A binder for this site has to deal with greasy and charged chemistry side by side. The target, a putative nucleic acid-binding protein from Verrucomicrobiota, presents helices where leucine and alanine sit close to lysine, glutamate and histidine. Nearby, a strand offers backbone groups for hydrogen bonding.

Target sequence: MINGLLVDSSFYIDRLRQGRDPLHDLAALSEDWEILTCGVIMVEVCRGFREAKARDRFHEAFSTMIILPTTPKLWQKVMELAWHMDRQGKPMQVTDLTIAASALAVNACLLTKDSDFSRVPGLQILTDLPQ

Starting nanobody: QVQLVESGGGSVQAGGSLRLSCAASGYTFEYGLIAWFRQAPGKGDERVAVIQTFFGVTNYADSVKGRFTISQDNAKNTVYLQMNSLKPEDTALYYCASAETVINGKADYNWGQGTQVTVSS

Structure prediction before any mutation:
Amino acid sequence: MINGLLVDSSFYIDRLRQGRDPLHDLAALSEDWEILTCGVIMVEVCRGFREAKARDRFHEAFSTMIILPTTPKLWQKVMELAWHMDRQGKPMQVTDLTIAASALAVNACLLTKDSDFSRVPGLQILTDLPQ
Amino acid sequence: QVQLVESGGGSVQAGGSLRLSCAASGYTFEYGLIAWFRQAPGKGDERVAVIQTFFGVTNYADSVKGRFTISQDNAKNTVYLQMNSLKPEDTALYYCASAETVINGKADYNWGQGTQVTVSS
Repeated sequence: MINGLLVDSSFYIDRLRQGRDPLHDLAALSEDWEILTCGVIMVEVCRGFREAKARDRFHEAFSTMIILPTTPKLWQKVMELAWHMDRQGKPMQVTDLTIAASALAVNACLLTKDSDFSRVPGLQILTDLPQ
Repeated sequence: QVQLVESGGGSVQAGGSLRLSCAASGYTFEYGLIAWFRQAPGKGDERVAVIQTFFGVTNYADSVKGRFTISQDNAKNTVYLQMNSLKPEDTALYYCASAETVINGKADYNWGQGTQVTVSS
């Protein structure tokens, strides 16, 4: 069974800050993993580049991935999740809730360096690349 | 504190069916991961079914796929395990567990006490 891996912005940013190429690291993953992205992640990563050439390289890479859609039905689930998280005293940014809901909707693992995602019930988290 | 109470176990002949229930107090099943485990004599624990309740996404062990169905009733704060086409090999102590999040394949489960299922040939 192929496993979905939704790669959070924090993983990309963390690797880039280390002087490493996250696209190269992801290309080395075994065939058991399907790399996923979504619009929020694409925007968050690409907006951080100072140079258009680097931005365009990442935009092109994202365009080759499976891009999970943010449908009206997903937004309804994000609204429900946000309301629930607020009532638990664990508020999260809408962008992070959208990323979490996207992973939950397709039973994907979320690869992230942001520990705030551990607050989300039912989420499967990896803190570094799977072997 | 979170308490999980299983029910619906018992004895049944091979080919029969049982429905197990897991009712929670101090925890709302609607937002989480709930799993059914079983411990057979001479074997370790086996996770037989999992439901991620927010989207209703389910997973099953190969040994029970097609025969067992996990489901939820949020109004009763209860998760069910429908077990069909039972085999003597399904004889075990069945218990439910709940977790909020799984990190690097690890979860801190809250465990129920279990309900015995015995399948005779």

Residues are numbered sequentially along each chain, without an antibody numbering scheme. All structures and outcomes here come from computation, and no affinity was measured.

In the starting model, the binder's CDR1 loop rested Y31 on the target's H84 and P121. CDR2 placed F54 and F55 against the helical surface around the target's K77, L81 and L104. In CDR3, V102 and N104 paired their backbones with the target's strand at I125. Each round mutated the running best, initially this starting design.

In round 1, the binder bearing Q52->R and E100->D was predicted to engage the target less tightly than the running best. Q52, in CDR2, had hydrogen-bonded to the backbone of the target's L104, while E100, in CDR3, made a backbone hydrogen bond with the target's G122. Arginine may have been too bulky, but the variant could not be placed reliably, so the cause stayed open.

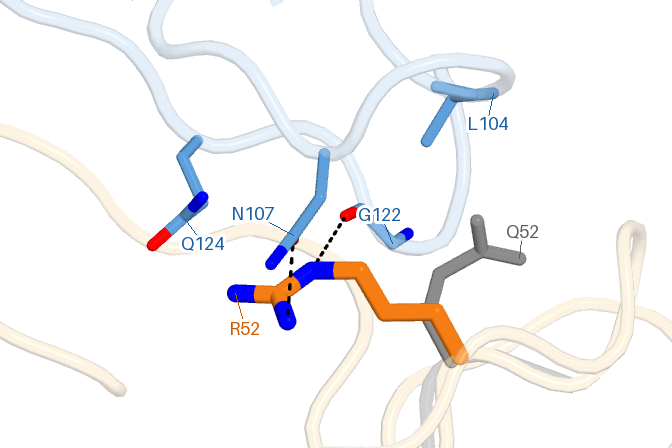
Q52->R near the target's L104, N107, G122 and Q124, with the old side chain gray, the new one orange and target residues blue. Dashes in these pictures mark polar contacts in a single prediction; the text follows the consensus of the predictions, so the two can differ.

With V57->I and T58->A in round 2, the binder was predicted to grip the target better. V57 had touched only the target's N107, whereas I57 also reached A105 and V106, plausibly through its extra methyl group. Position 58 made no lasting contact before or after, though its contribution was not tested separately. Both CDR2 mutations were carried forward.

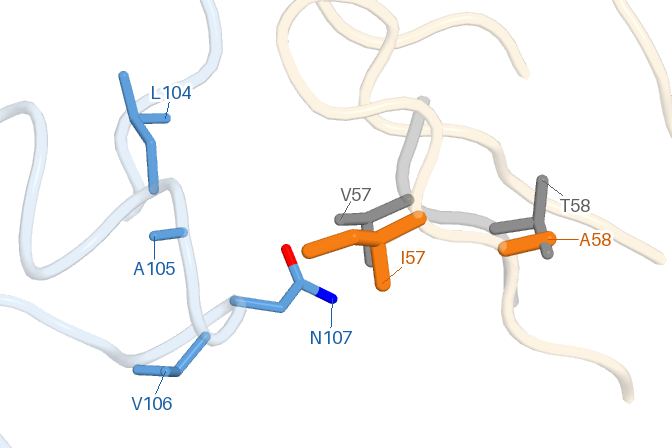
V57->I and T58->A beside the target's A105, V106 and N107.

Introduced in round 3, F55->W and I103->K severely impaired predicted binding. F55 had nestled among the target's L74, K77, L104 and A105, and I103 lay against the target's I125. No dependable complex emerged. Tryptophan may have crowded the first spot, or lysine may have brought an unwelcome charge to the second.

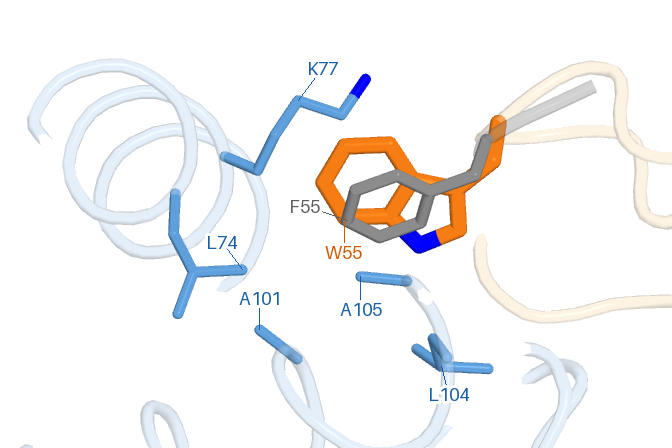
F55->W overlaid on the earlier pose, among the target's L74, K77, L104 and A105.

Round 4 tried Y31->F and Q52->N, which in silico should lower affinity. F31 kept the tyrosine's contacts with the target's H84 and P121 and added L81, while the shorter N52 still hydrogen-bonded to the backbone of the target's L104. These contacts did not explain the decline.

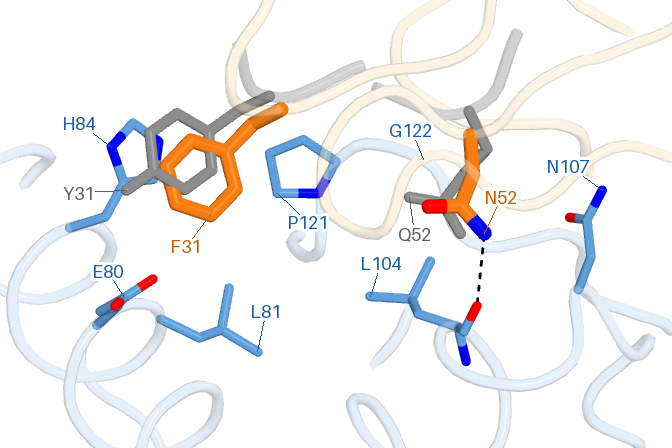
Y31->F and Q52->N with the target's L81, H84, L104 and P121.

Round 5's binder, bearing F54->L and I57->A, was predicted to engage the target far less tightly than the running best. F54 had covered the target's K77, E80 and L81, and I57 had spanned A105 to N107. Shrinking both at once may have left CDR2 too little to hold on with, although the variant's position was too uncertain to confirm this.

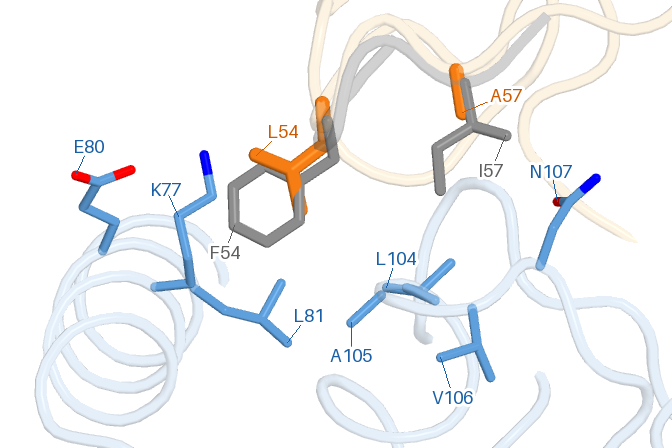
F54->L and I57->A overlaid on the earlier pose, near the target's K77, L81 and N107.

With E30->K, Y31->F and T101->N in round 6, the modelled grip improved. E30 had made no stable contact, but K30 formed a salt bridge with the target's E80, and F31 leaned on E80 as well as H84 and P121. In CDR3, N101 kept the threonine's hydrogen bond to the backbone of the target's S118, lost the one to V120, and packed against L123 instead of S118 and I125. The new charge pair is an appealing explanation, but the mutations arrived together, and all three were kept.

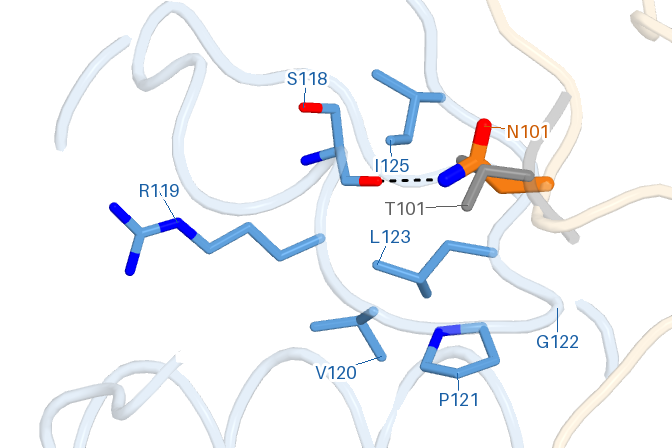
T101->N beside the target's S118, V120, L123 and I125.

In round 7, L33->F, F54->N and I57->V badly impaired predicted binding. The binder's L33 had only grazed the target's G122, while F54 and I57 made CDR2 contacts around the target's L81 and A105. Trading an aromatic ring for a small polar amide could have been costly, but the modelling gave no trustworthy arrangement to inspect.

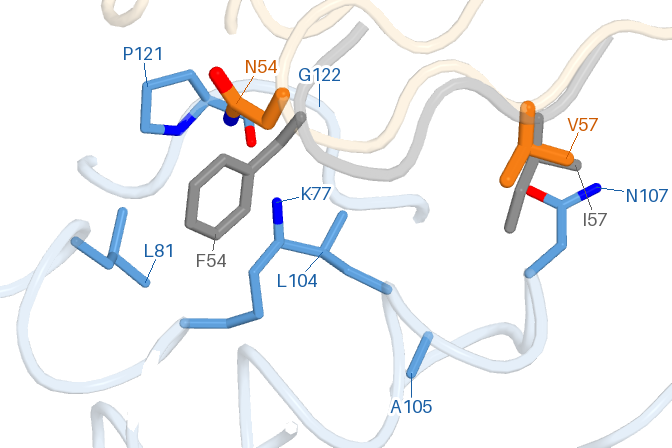
F54->N and I57->V overlaid on the earlier pose, near the target's K77, L81, A105 and N107.

By the calculation, round 8's F31->Y, I57->V and N101->S should lower affinity. Y31 lost the contact with the target's E80, V57 no longer reached the target's A105, and S101 gave up the hydrogen bond to the target's S118. Several small losses may have added up.

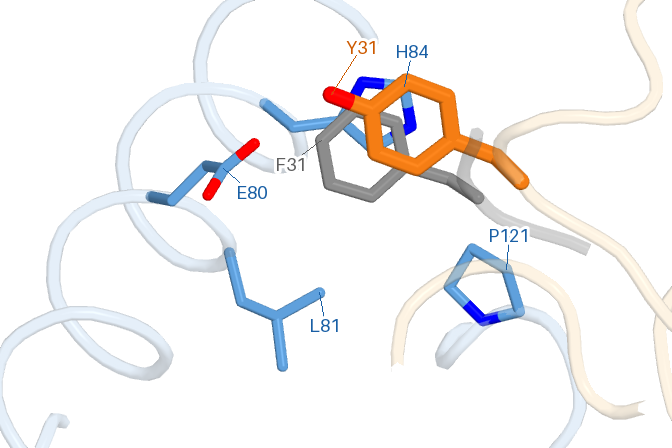
F31->Y against the target's E80, L81, H84 and P121.

The binder bearing F54->H, I57->Q and E100->I in round 9 was expected to engage the target much less tightly than the running best. Two hydrophobic CDR2 side chains, which had lain on the target's L81 and A105, became polar, perhaps a poor match for those surfaces. E100 had bonded to the target's G122 through its backbone, which isoleucine could in principle also do. No convincing complex was found.

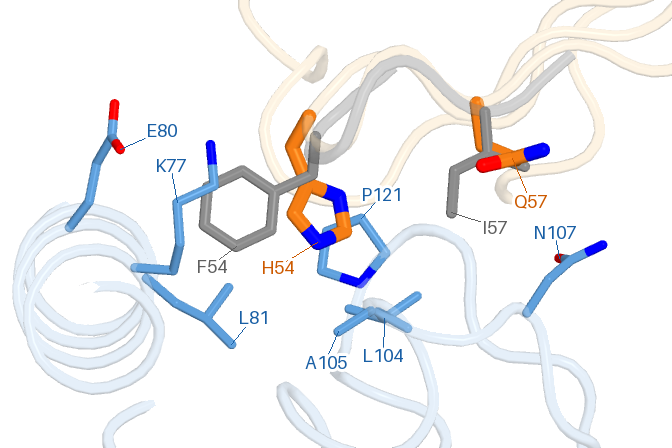
F54->H and I57->Q overlaid on the earlier pose, near the target's K77, L81, A105 and N107.

With F54->W and V102->L in round 10, the predicted grip was far worse. L102 preserved the valine's backbone pairing with the target's L123 and I125. W54 reached the target's L104 and hydrogen-bonded to E80, but the backbone bond to K77 disappeared, as did the salt bridge from the binder's K30. The larger ring may have disturbed its neighbors, though its effect was not isolated.

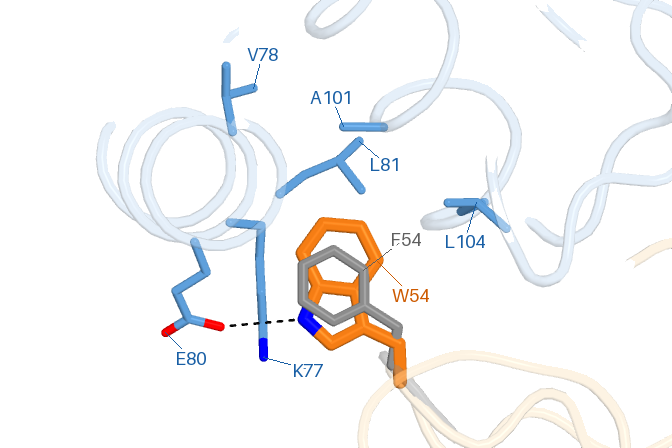
F54->W among the target's K77, E80, L81 and L104.

In round 11, T28->D and F54->L improved predicted binding. D28, in CDR1, settled against the target's H84, where threonine had made no consistent contact. L54 kept the packing and backbone hydrogen bond with the target's K77 but let go of E80 and L81, and the binder's E100 and N101 lost their hydrogen bonds. Aspartate may suit the neighboring histidine, yet the contacts alone did not account for the gain. Both mutations joined the running best. F54->L had also been part of round 5's decline, so its effect may depend on the surrounding sequence.

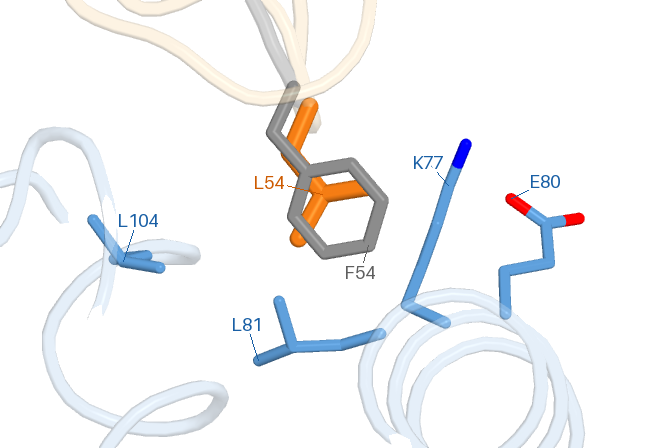
F54->L beside the target's K77, E80, L81 and L104.

Round 12 combined Q52->N, I57->A and E100->L, which in silico should sharply lower affinity. The binder moved to a different position. N52 hydrogen-bonded to the backbone of the target's S63 instead of L104, and A57 left the target's N107 to brush E60, S63 and T64. L100 lost even the glutamate's faint contact with the target's S118.

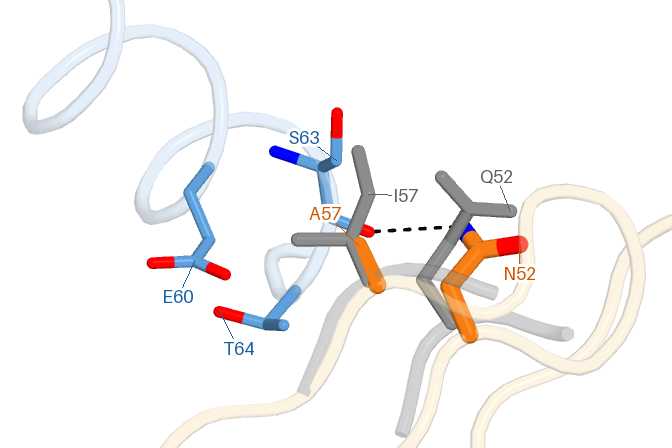
I57->A and Q52->N near the target's E60, S63 and T64, with the old binder overlaid on the new pose.

Bearing Q52->N, I57->A and A107->G, round 13's binder was predicted to engage the target about as tightly as the running best. N52 held the bond to the target's L104 and added one to N107. A57 packed against the target's V106 and N107 and made a backbone hydrogen bond to the latter, while the binder's own position 107 stayed out of contact. The binder's D28 slipped off the target's H84, perhaps offsetting the gains. These mutations were not kept.

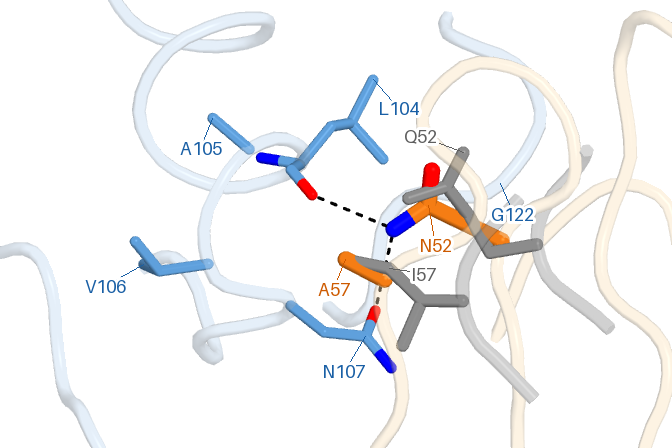
I57->A and Q52->N with the target's L104, V106, N107 and G122.

With I57->A and E100->L in round 14, the modelled grip was about the same. A57 again bonded to the target's N107, and L100 lay on the target's P121 with a backbone bond to G122. The binder's D28 again lost the target's H84. The interface seemed to have traded contacts without a net gain, and the running best stood.

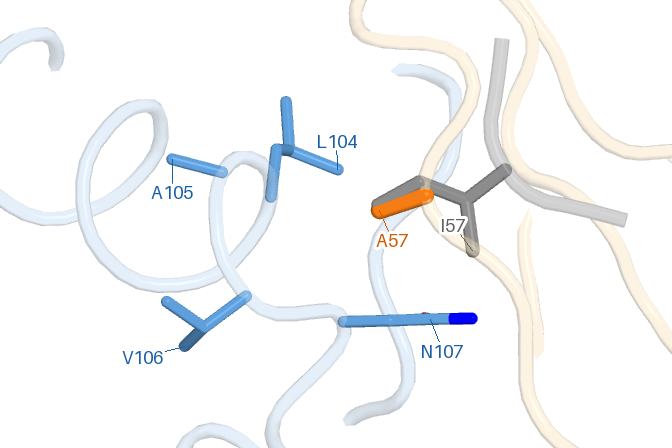
I57->A beside the target's A105, V106 and N107.

Q52->L, F55->E and N101->S, introduced in round 15, greatly impaired predicted binding. Leucine could not supply Q52's side-chain hydrogen bond to the target's L104, and glutamate put a charge where F55 had met the target's L74, L104 and A105. N101 had only skimmed the target's S118. The first two changes look chemically costly, but no reliable placement was available to check.

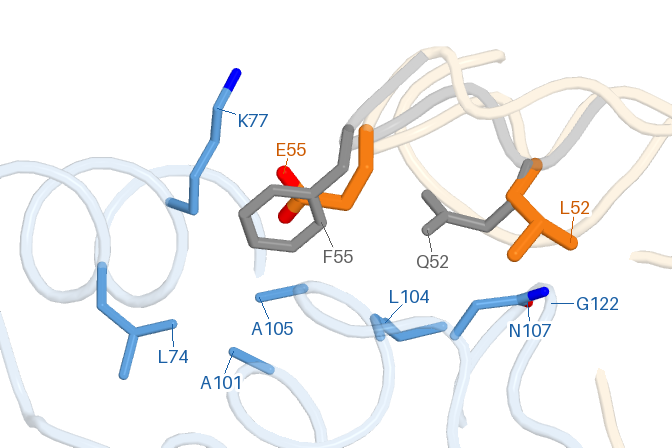
F55->E and Q52->L overlaid on the earlier pose, near the target's L74, K77, L104 and A105.

According to the model, round 16's Q52->N and E100->L should lower affinity steeply. As in round 12, the binder shifted, with N52 bonding to the target's S63 instead of L104 and L100 finding no partner. Each mutation had been tolerated without the other, alongside I57->A, in rounds 13 and 14. That suggests the trouble lay in the combination.

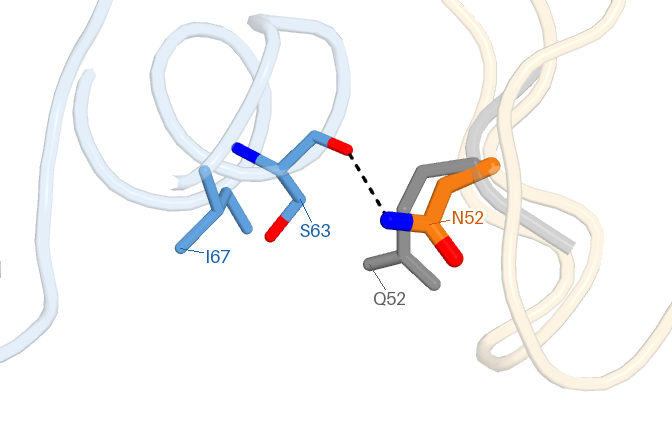
Q52->N near the target's S63 and I67, with the old binder overlaid on the new pose.

In round 17, the binder bearing D28->E and L54->E was predicted to engage the target far less tightly than the running best. It sat differently, and neither glutamate made a lasting contact, where D28 had met the target's H84 and L54 its K77. A charge at 54 may be unwelcome despite the nearby lysine, since the target's L81 and acidic E80 also border that spot.

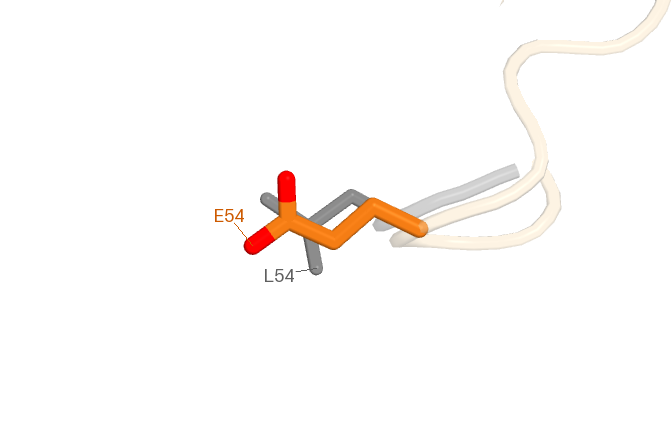
L54->E with the old binder overlaid on the new pose and no target residue close enough to draw.

With K30->D, F31->Y and I57->A in round 18, the predicted grip was much worse. D30 lost the salt bridge to the target's E80 and may have been repelled by it. Y31 hydrogen-bonded to the target's H84 but left E80 and L81. Although A57 bonded to the target's N107, the binder's Q52 and L54 lost their hydrogen bonds. Since I57->A had been tolerated in rounds 13 and 14, the CDR1 changes are the likelier cause.

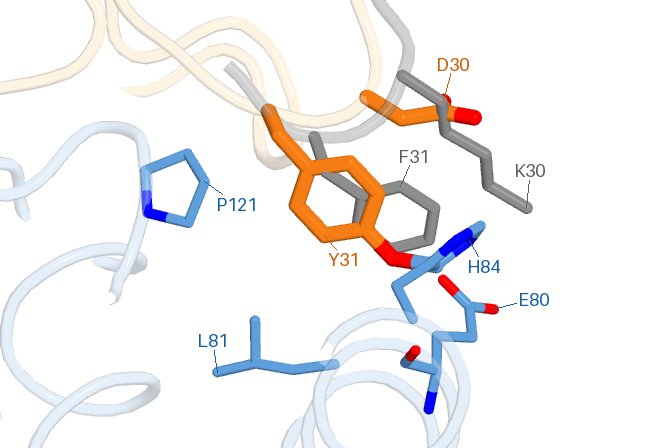
F31->Y and K30->D near the target's E80, L81, H84 and P121.

The best design overall came from round 11 and carried T28->D, E30->K, Y31->F, F54->L, V57->I, T58->A and T101->N. Its modelled interface was confident, and its predicted binding was far better than the starting design's.

Final nanobody: QVQLVESGGGSVQAGGSLRLSCAASGYDFKFGLIAWFRQAPGKGDERVAVIQTLFGIANYADSVKGRFTISQDNAKNTVYLQMNSLKPEDTALYYCASAENVINGKADYNWGQGTQVTVSS

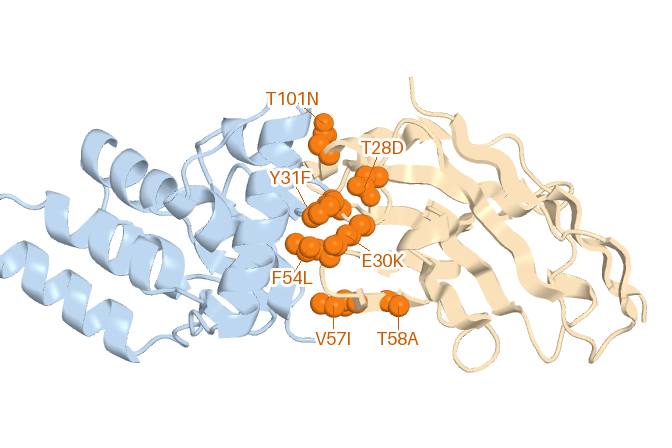
The final complex, with the target pale blue, the binder pale orange and side chains that differ from the start as orange spheres.

So what does this target want? Every round changed several residues, so the lessons are inferences. In CDR1, the predictions favor a positive charge at 30 facing the target's E80, phenylalanine at 31 across E80, L81 and H84, and aspartate at 28 beside H84. In CDR2, they favor leucine or phenylalanine at 54 against the target's K77, and phenylalanine at 55 among L74, K77, L104 and A105. Position 52 suits an amide, preferably glutamine, that can bond to the backbone of the target's L104. The binder's I57 and N59 hold the target's N107, with alanine at 57 workable in some settings. In CDR3, V102 and N104 maintain the backbone pairing with the target's I125, and N104 also bonds to T127.

The predictions disfavor designs with polar or charged residues at binder position 54, tryptophan at 54 or 55, an acid at 30 or 55, or Q52->N together with E100->L.